Antibody side chains against a MADF domain-containing protein

How can an antibody cover exposed hydrocarbon while also satisfying the carboxylates around it? This site on a MADF domain-containing protein from Acanthoscelides obtectus mixes greasy helical side chains with acidic ones, which are costly to bury without a partner.

Target: MSTKGWEKLIDQEILITLVEDRPVIWDKTLDKYKDNTASIAGWREICVILMEDFEAMEQRQRQEFGKLVMKKWRQMRDA

Starting antibody Fv: VH: EVQLVESGGGLVQPGGSLRLSCAASGFNLRIYYIHWVRQAPGKGLEWVAAISLRDGNTYYADSVKGRFTISADTSKNTAYLQMNSLRAEDTAVYYCSRTLYRQGLDVWGQGTLVTVSS VL: DIQMTQSPSSLSASVGDRVTITCRASQDISKRLAWYQQKPGKAPKLLIYSASLLQSGVPSRFSGSRSGTDFTLTISSLQPEDFATYYCQQSKSSPYTFGQGTKVEIK

Co-folded model of the target and the binder:
Amino acid sequence: MSTKGWEKLIDQEILITLVEDRPVIWDKTLDKYKDNTASIAGWREICVILMEDFEAMEQRQRQEFGKLVMKKWRQMRDA
Amino acid sequence: EVQLVESGGGLVQPGGSLRLSCAASGFNLRIYYIHWVRQAPGKGLEWVAAISLRDGNTYYADSVKGRFTISADTSKNTAYLQMNSLRAEDTAVYYCSRTLYRQGLDVWGQGTLVTVSS
Amino acid sequence: DIQMTQSPSSLSASVGDRVTITCRASQDISKRLAWYQQKPGKAPKLLIYSASLLQSGVPSRFSGSRSGTDFTLTISSLQPEDFATYYCQQSKSSPYTFGQGTKVEIK
Repeated sequence: MSTKGWEKLIDQEILITLVEDRPVIWDKTLDKYKDNTASIAGWREICVILMEDFEAMEQRQRQEFGKLVMKKWRQMRDA
Repeated sequence: EVQLVESGGGLVQPGGSLRLSCAASGFNLRIYYIHWVRQAPGKGLEWVAAISLRDGNTYYADSVKGRFTISADTSKNTAYLQMNSLRAEDTAVYYCSRTLYRQGLDVWGQGTLVTVSS
Repeated sequence: DIQMTQSPSSLSASVGDRVTITCRASQDISKRLAWYQQKPGKAPKLLIYSASLLQSGVPSRFSGSRSGTDFTLTISSLQPEDFATYYCQQSKSSPYTFGQGTKVEIK
């Protein structure tokens, strides 16, 4: 699947809800927010939910999709 | 607090009709699927119907197609199950629940009992 | 329709035991499989979704795995509160069928 097809997997309203449900990603008051491992795990869960075959992809592709998901989130947060 | 509350169960004769309600609070139905799942006394879980609130598409188990209609009123944040031509085998506790995208049924009501008996 | 076949139908186990429950789909469902726990008189509770993702608030002794169309729920060290009935459900295509259930009883 091309990276262009990947953008269709990232619905804005769905992504917002998935992030909101994982305070470790955004709530600076949590002890777990300061733990990079917990934040990385939260993003991995989001990627698995959005991309069915995420864990079967090569590491480079997983990193590329993860970057795309986080980029999309930043764009929506900053808008 | 996120919550679903079923209502409208009761005793009804075979061939009768009943309408169940699933009132949501603490979240907006708009991006969720709402499901009805039933459990006959002493039996396992049986999926009954779902509605996607994003696009209005509806889905039914074969055992209820043509007899049951799932719907929703987003202004009341409530989903419904209209049950017609009820049969004894429809006797069950009816639960409503929700899903978002590929996630599971993460919030359930406590159920409402429907008894279909002469 | 996709059939979900659970095994075993029931099992007896002691506190501390490792418990494994299997669910087989009659056709490919990708990772669209969830596990639920239900105690008598209560609504089901979500444990695992997308085959292997742990629901928030669920103890880490619960885990899920997939091999093709075979899915496994594992409880690494059974606790008193884990005696319940467990169900799998596929969400690949309607009707979104449940397995028949597995009752876990105290030995």

All structures and binding outcomes here are predictions, with no affinity measurement behind them. Numbering runs sequentially along each chain. Antibody residues carry VH or VL; unprefixed residues are the target's.

Initially, VH CDR-H3 lies against Ile14, Thr17, Ile49 and Leu50, while basic side chains from both antibody chains pair with Asp11, Glu13, Glu52 and Glu55. Each trial alters the template, the best design so far, which is replaced only when a variant comes out ahead. Changes arrive together, so individual explanations are inferences.

Trial 1. Problem: What follows from VH p.Arg102Tyr + VL p.Ser30Gly + VL p.Leu53Ile? Solution: The variant comes out behind in the prediction, with no reliable pose. In the template, VH Arg102 in CDR-H3 hydrogen-bonds to the Ile49 and Leu50 backbone, VL Ser30 bonds to Glu52, and VL Leu53 rests on Val48. Giving up those polar anchors may be the cost.

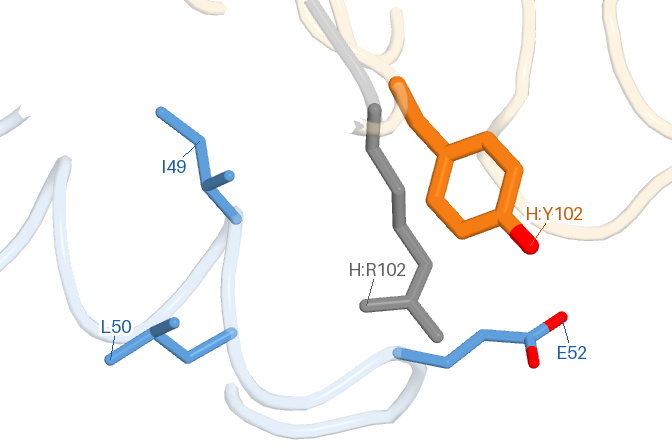
VH p.Arg102Tyr beside Ile49, Leu50 and Glu52, with old side chains gray, new ones orange and target residues blue, as in all close-ups. Only one of the repeated predictions is pictured each time, with dashes for its possible hydrogen bonds; the text counts only contacts that most of the models share.

Trial 2. Problem: How does VH p.Tyr32Trp + VH p.Arg102Tyr + VL p.Leu53Asp fare? Solution: The predicted effect is strongly negative, and placement is uncertain. VH Tyr32 in CDR-H1 only grazes Thr17. Besides again removing the arginine, this set puts a carboxylate where leucine meets Val48, probably a poor match.

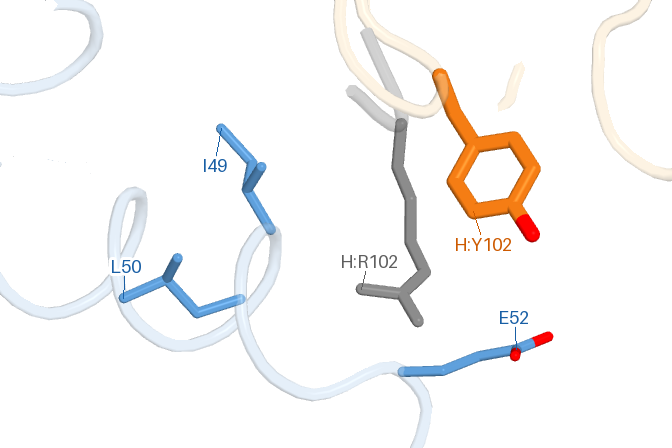
VH p.Arg102Tyr with Ile49, Leu50 and Glu52.

Trial 3. Problem: What about VH p.Leu100Ile + VH p.Tyr101Trp + VH p.Arg102Lys? Solution: It falls far behind in the prediction, without a dependable pose. VH Leu100 normally covers Ile14 and Thr17, and VH Tyr101 covers Ile14, Ile49 and Leu50. Each replacement keeps its chemical class, suggesting that shape matters in CDR-H3.

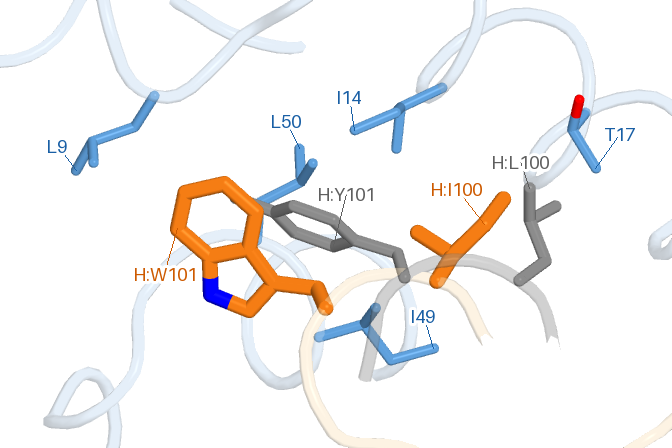
VH p.Tyr101Trp + VH p.Leu100Ile amid Leu9, Ile14, Thr17, Ile49 and Leu50.

Trial 4. Problem: What does VH p.Ile31Ser + VH p.Tyr32Ser + VH p.Arg102Ser do? Solution: A large negative effect is predicted, and no convincing complex emerges. Serine is probably too small and polar to replace VH Ile31 against Glu13 and Thr17, and too short to mimic the arginine's backbone bonds.

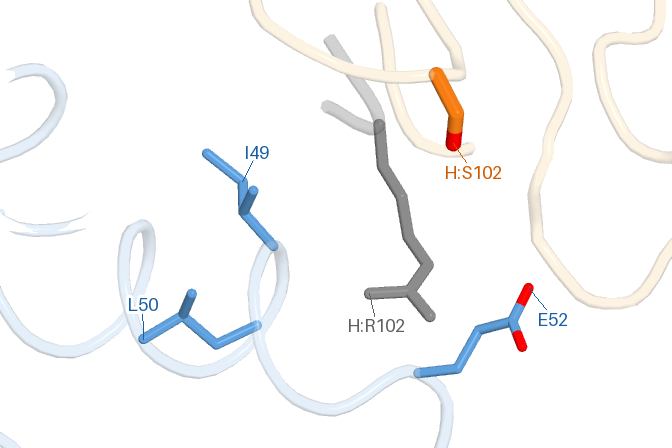
VH p.Arg102Ser near Ile49, Leu50 and Glu52, with the variant laid onto the template's pose.

Trial 5. Problem: Where does VH p.Tyr101Asp + VH p.Gln103Tyr + VL p.Arg32Tyr land? Solution: Far behind in the prediction, with its pose unresolved. Aspartate brings charge to a greasy patch, VH Gln103 no longer offers its fit against Ile49, and tyrosine cannot reproduce the salt bridge from VL Arg32 in CDR-L1 to Glu52.

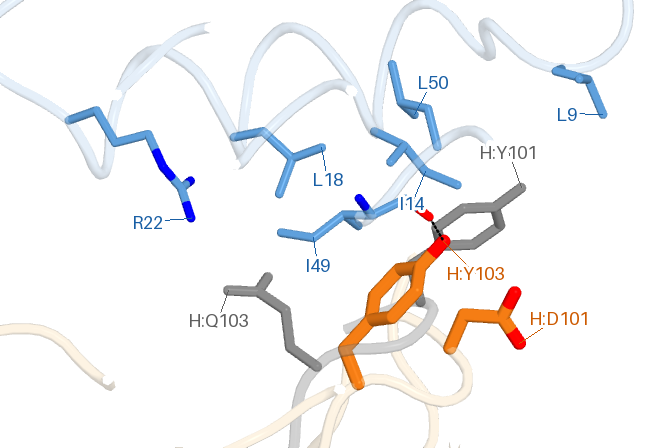
VH p.Gln103Tyr + VH p.Tyr101Asp with Leu9, Ile14, Leu18, Arg22, Ile49 and Leu50.

Trial 6. Problem: What results from VH p.Leu100Tyr + VH p.Arg102Leu + VL p.Tyr49Val? Solution: The predicted effect is sharply negative; no pose is trustworthy. The template's framework VL Tyr49 bonds to Arg22 and leans on Ile49. Valine and leucine lack side-chain hydrogen-bond donors, while the new tyrosine may crowd Ile14 and Thr17.

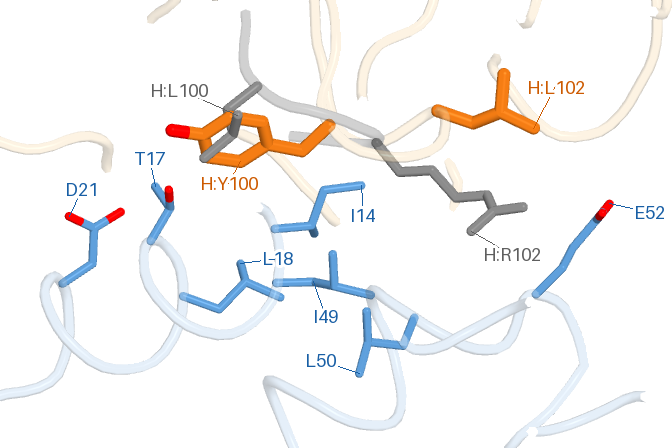
VH p.Leu100Tyr + VH p.Arg102Leu with Ile14, Thr17, Leu18, Asp21, Ile49, Leu50 and Glu52.

Trial 7. Problem: And VH p.Tyr32Phe + VH p.Tyr101Asn + VL p.Arg32Ile? Solution: This comes out far behind in the prediction, again without a settled placement. Losing a hydroxyl near Thr17 looks mild; losing the ring over Ile14, Ile49 and Leu50 and a charged partner for Glu52 seems more serious.

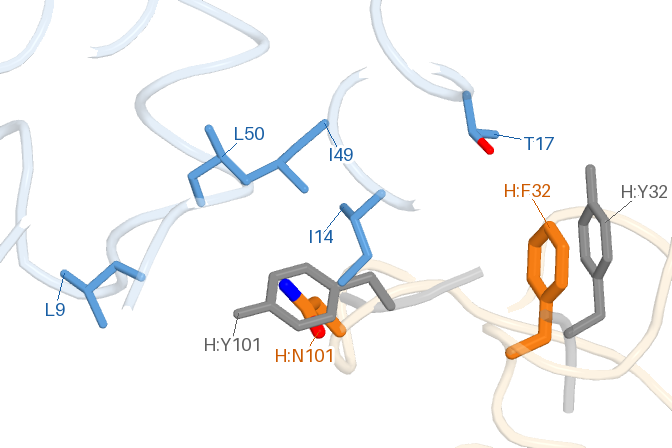
VH p.Tyr101Asn + VH p.Tyr32Phe near Leu9, Ile14, Thr17, Ile49 and Leu50.

Trial 8. Problem: How does VH p.Arg54Lys + VL p.Arg32His + VL p.Tyr49Lys compare? Solution: The predicted effect is negative. VH Lys54 in CDR-H2 preserves the Asp11 salt bridge, but VL His32 offers Glu52 only a hydrogen bond, and VL Lys49 puts positive charge beside Arg22, probably repelling it. VH Arg102 gains a Glu52 bridge but loses its backbone bonds.

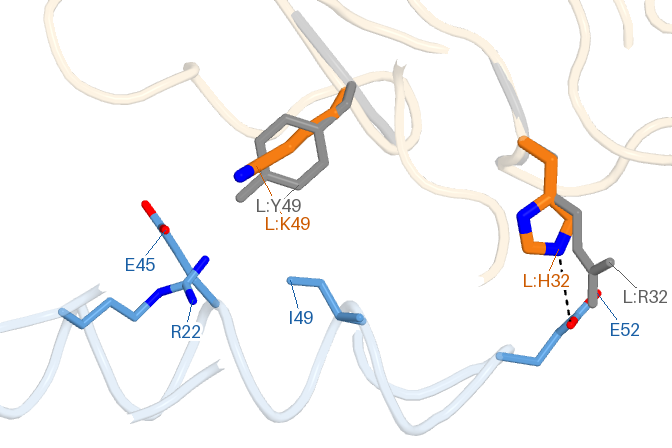
VL p.Tyr49Lys + VL p.Arg32His with Arg22, Glu45, Ile49 and Glu52.

Trial 9. Problem: What follows from VL p.Ser30Tyr + VL p.Lys31Gly + VL p.Leu53Ile? Solution: The variant comes out ahead in the prediction and becomes the template. VL Tyr30 trades a hydrogen bond for packing against Glu52 and Asp53, while VL Ile53 in CDR-L2 reaches Glu45 as well as Val48. VH Leu100 also meets Leu18. Broader packing may outweigh the Glu55 bridge lost with the lysine. The isoleucine also appeared in trial 1, so it guarantees nothing.

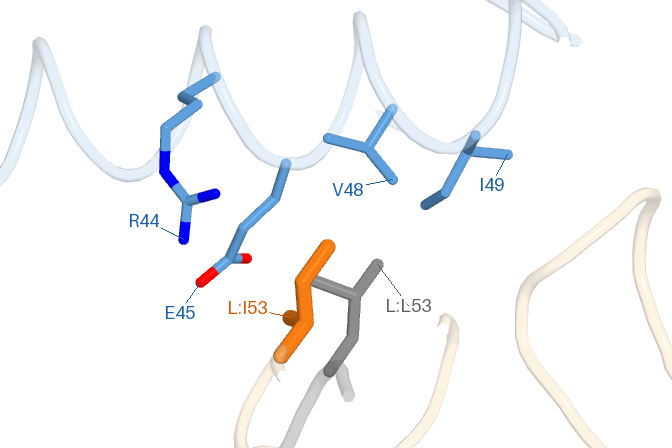
VL p.Leu53Ile beside Arg44, Glu45, Val48 and Ile49.

Trial 10. Problem: What does VH p.Ile31Arg + VL p.Tyr49Trp + VL p.Ile53Val do? Solution: The predicted effect is strongly negative. VH Arg31 gains a Glu20 bridge and a Thr17 hydrogen bond but abandons Glu13 and Ile14. VL Trp49 swaps the Arg22 bond for contact with Glu45, and VL Val53 keeps the same neighbours. The new polar contacts apparently cannot repay these losses.

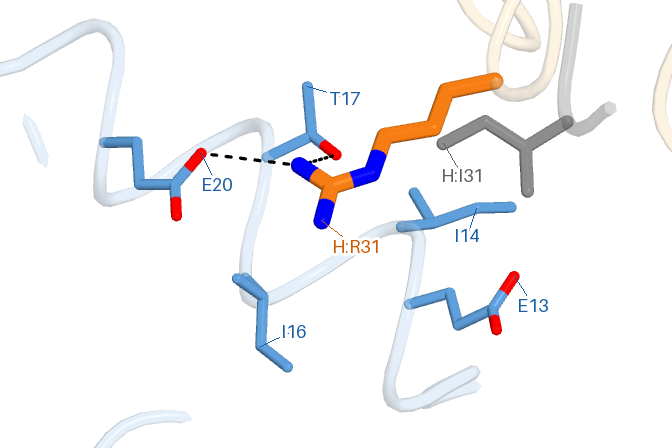
VH p.Ile31Arg with Glu13, Ile14, Ile16, Thr17 and Glu20.

Trial 11. Problem: How does VH p.Asn28Arg + VH p.Arg102Trp + VL p.Gly31Lys fare? Solution: The predicted effect is positive, making this the template. The pose shifts. Where asparagine had no lasting contact, VH Arg28 in CDR-H1 bridges to Glu20 and Asp21. VH Trp102 exchanges arginine's backbone bonds and Glu52 bridge for packing across Leu50, Met51 and Glu52. The restored VL Lys31 pairs with Glu52 and Asp53. Charges at both ends plausibly complement the broad ring, showing that VH Arg102 is replaceable in this combination.

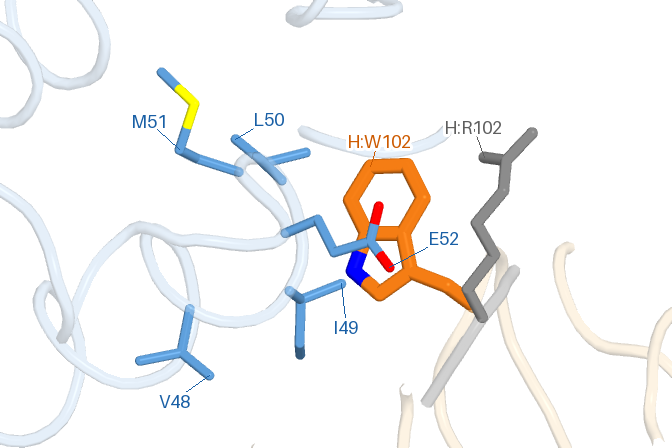
VH p.Arg102Trp with Val48, Ile49, Leu50, Met51 and Glu52, the old binder laid onto the new pose.

Trial 12. Problem: What about VH p.Arg28Ser + VH p.Tyr101Ser + VL p.Tyr96Trp? Solution: It drops far behind in the prediction. VH Ser28 still hydrogen-bonds to Asp21 but forms no salt bridges, and VH Ser101 lets go of Ile14 and Ile49. VL position 96 stays off the target, so the VH losses are the likelier cause.

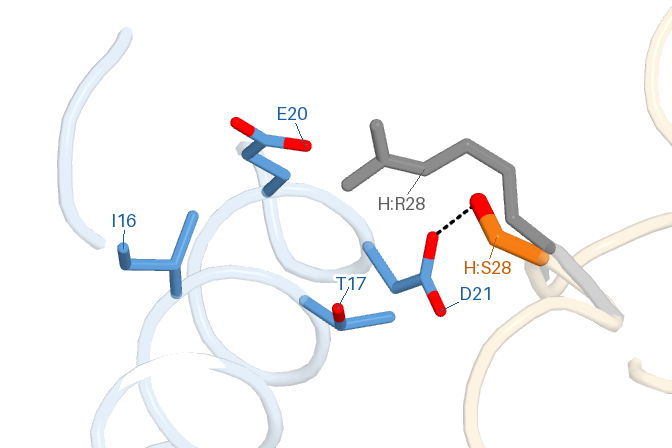
VH p.Arg28Ser near Ile16, Thr17, Glu20 and Asp21.

Trial 13. Problem: Where does VH p.Arg28Ala + VH p.Tyr32Asn + VH p.Trp102Asp land? Solution: The prediction puts it far behind, with no credible pose. Alanine cannot pair with Glu20 or Asp21, and aspartate replaces a broad ring with like charge near Glu52. VH Tyr32 only brushes Leu18, leaving its role unclear.

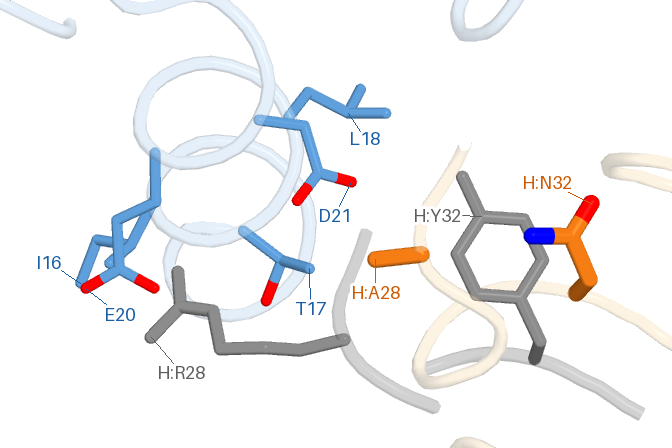
VH p.Arg28Ala + VH p.Tyr32Asn with Ile16, Thr17, Leu18, Glu20 and Asp21.

Trial 14. Problem: What results from VL p.Lys31Glu + VL p.Arg32Trp + VL p.Tyr49Phe? Solution: The predicted effect is heavily negative, and docking is uncertain. CDR-L1 loses its positive partners for Glu52 and Asp53 and gains an acid that probably repels them. VL Tyr49 by now only skims Val48.

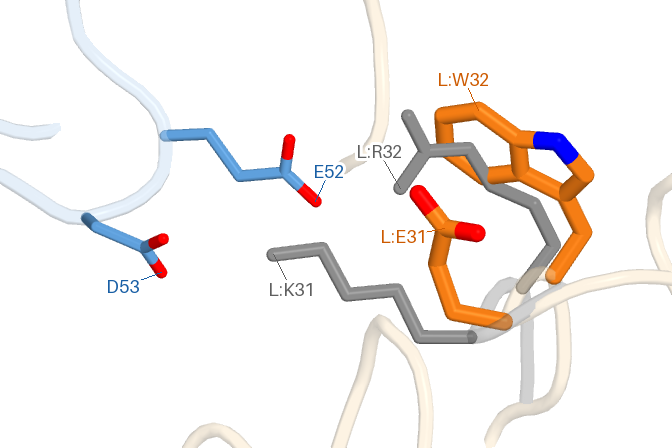
VL p.Lys31Glu + VL p.Arg32Trp with Glu52 and Asp53.

Trial 15. Problem: And VH p.Arg30Asn + VH p.Ile31Gly + VH p.Tyr32Asn? Solution: This finishes far behind in the prediction, lacking a reliable pose. In the template, VH Arg30 bonds to Thr17 and bridges to Glu20, while VH Ile31 covers Glu13, Ile14, Thr17 and Leu18. Asparagine and glycine probably surrender much of that hold.

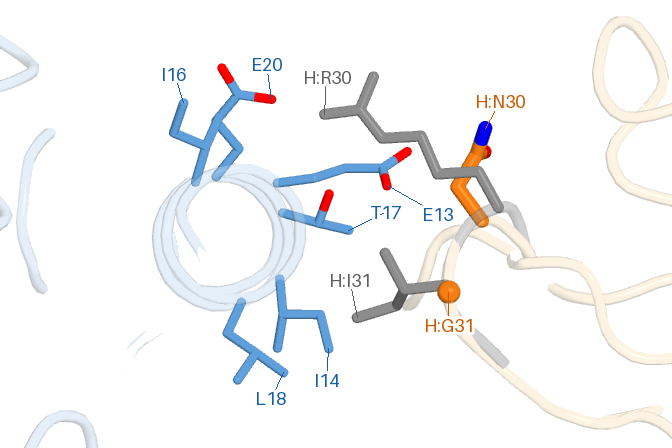
VH p.Ile31Gly + VH p.Arg30Asn with Glu13, Ile14, Ile16, Thr17, Leu18 and Glu20, the variant laid onto the template's pose.

Trial 16. Problem: How does VH p.Arg28Thr + VH p.Trp102Arg + VL p.Lys31Tyr compare? Solution: The predicted effect is negative. The pose shifts, and VH Arg102 recovers its backbone bonds and Glu52 bridge. However, VH Thr28 merely grazes Glu13 and VL Tyr31 rests on Glu55, so the bridges surrendered at those positions may outweigh the recovery.

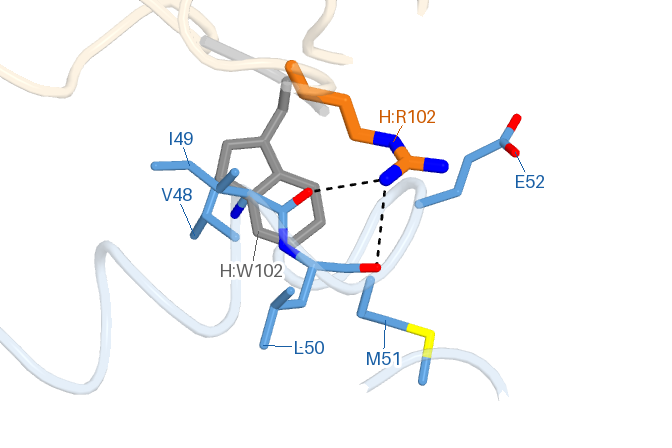
VH p.Trp102Arg with Val48, Ile49, Leu50, Met51 and Glu52, the old binder laid onto the new pose.

The best design is that of trial 11, carrying VH p.Asn28Arg + VH p.Arg102Trp + VL p.Ser30Tyr + VL p.Leu53Ile. It comes out far ahead of the start in the prediction, with a moderately confident interface.

Final sequence: VH: EVQLVESGGGLVQPGGSLRLSCAASGFRLRIYYIHWVRQAPGKGLEWVAAISLRDGNTYYADSVKGRFTISADTSKNTAYLQMNSLRAEDTAVYYCSRTLYWQGLDVWGQGTLVTVSS VL: DIQMTQSPSSLSASVGDRVTITCRASQDIYKRLAWYQQKPGKAPKLLIYSASILQSGVPSRFSGSRSGTDFTLTISSLQPEDFATYYCQQSKSSPYTFGQGTKVEIK

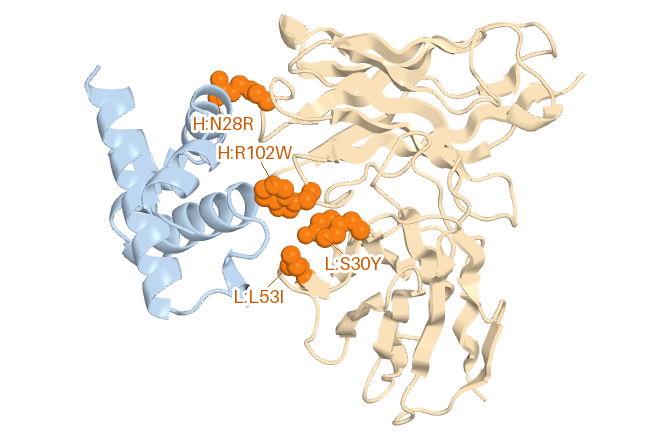
The final complex, target pale blue and binder pale orange, with side chains that differ from the start as orange spheres.

For this target, the predictions favor a hydrophobic centre flanked by positive charge. VH Ile31, VH Leu100 and VH Tyr101 cover the patch around Ile14, Leu18 and Ile49, and VH Trp102 extends over Leu50 and Met51. Long basic side chains suit the rim: VH Arg28 and VH Arg30 by Glu20 and Asp21, VH Arg54 by Asp11 and Glu13, and VL Lys31 and VL Arg32 by Glu52 and Asp53. VL Ser50 and VL Ile53 also meet Glu52.

The predictions disfavor acids facing this site, small or polar replacements at VH positions 31 and 101, loss of VL Arg32, and positive charge beside Arg22. Since no change is tested alone, these preferences are best supported in combination.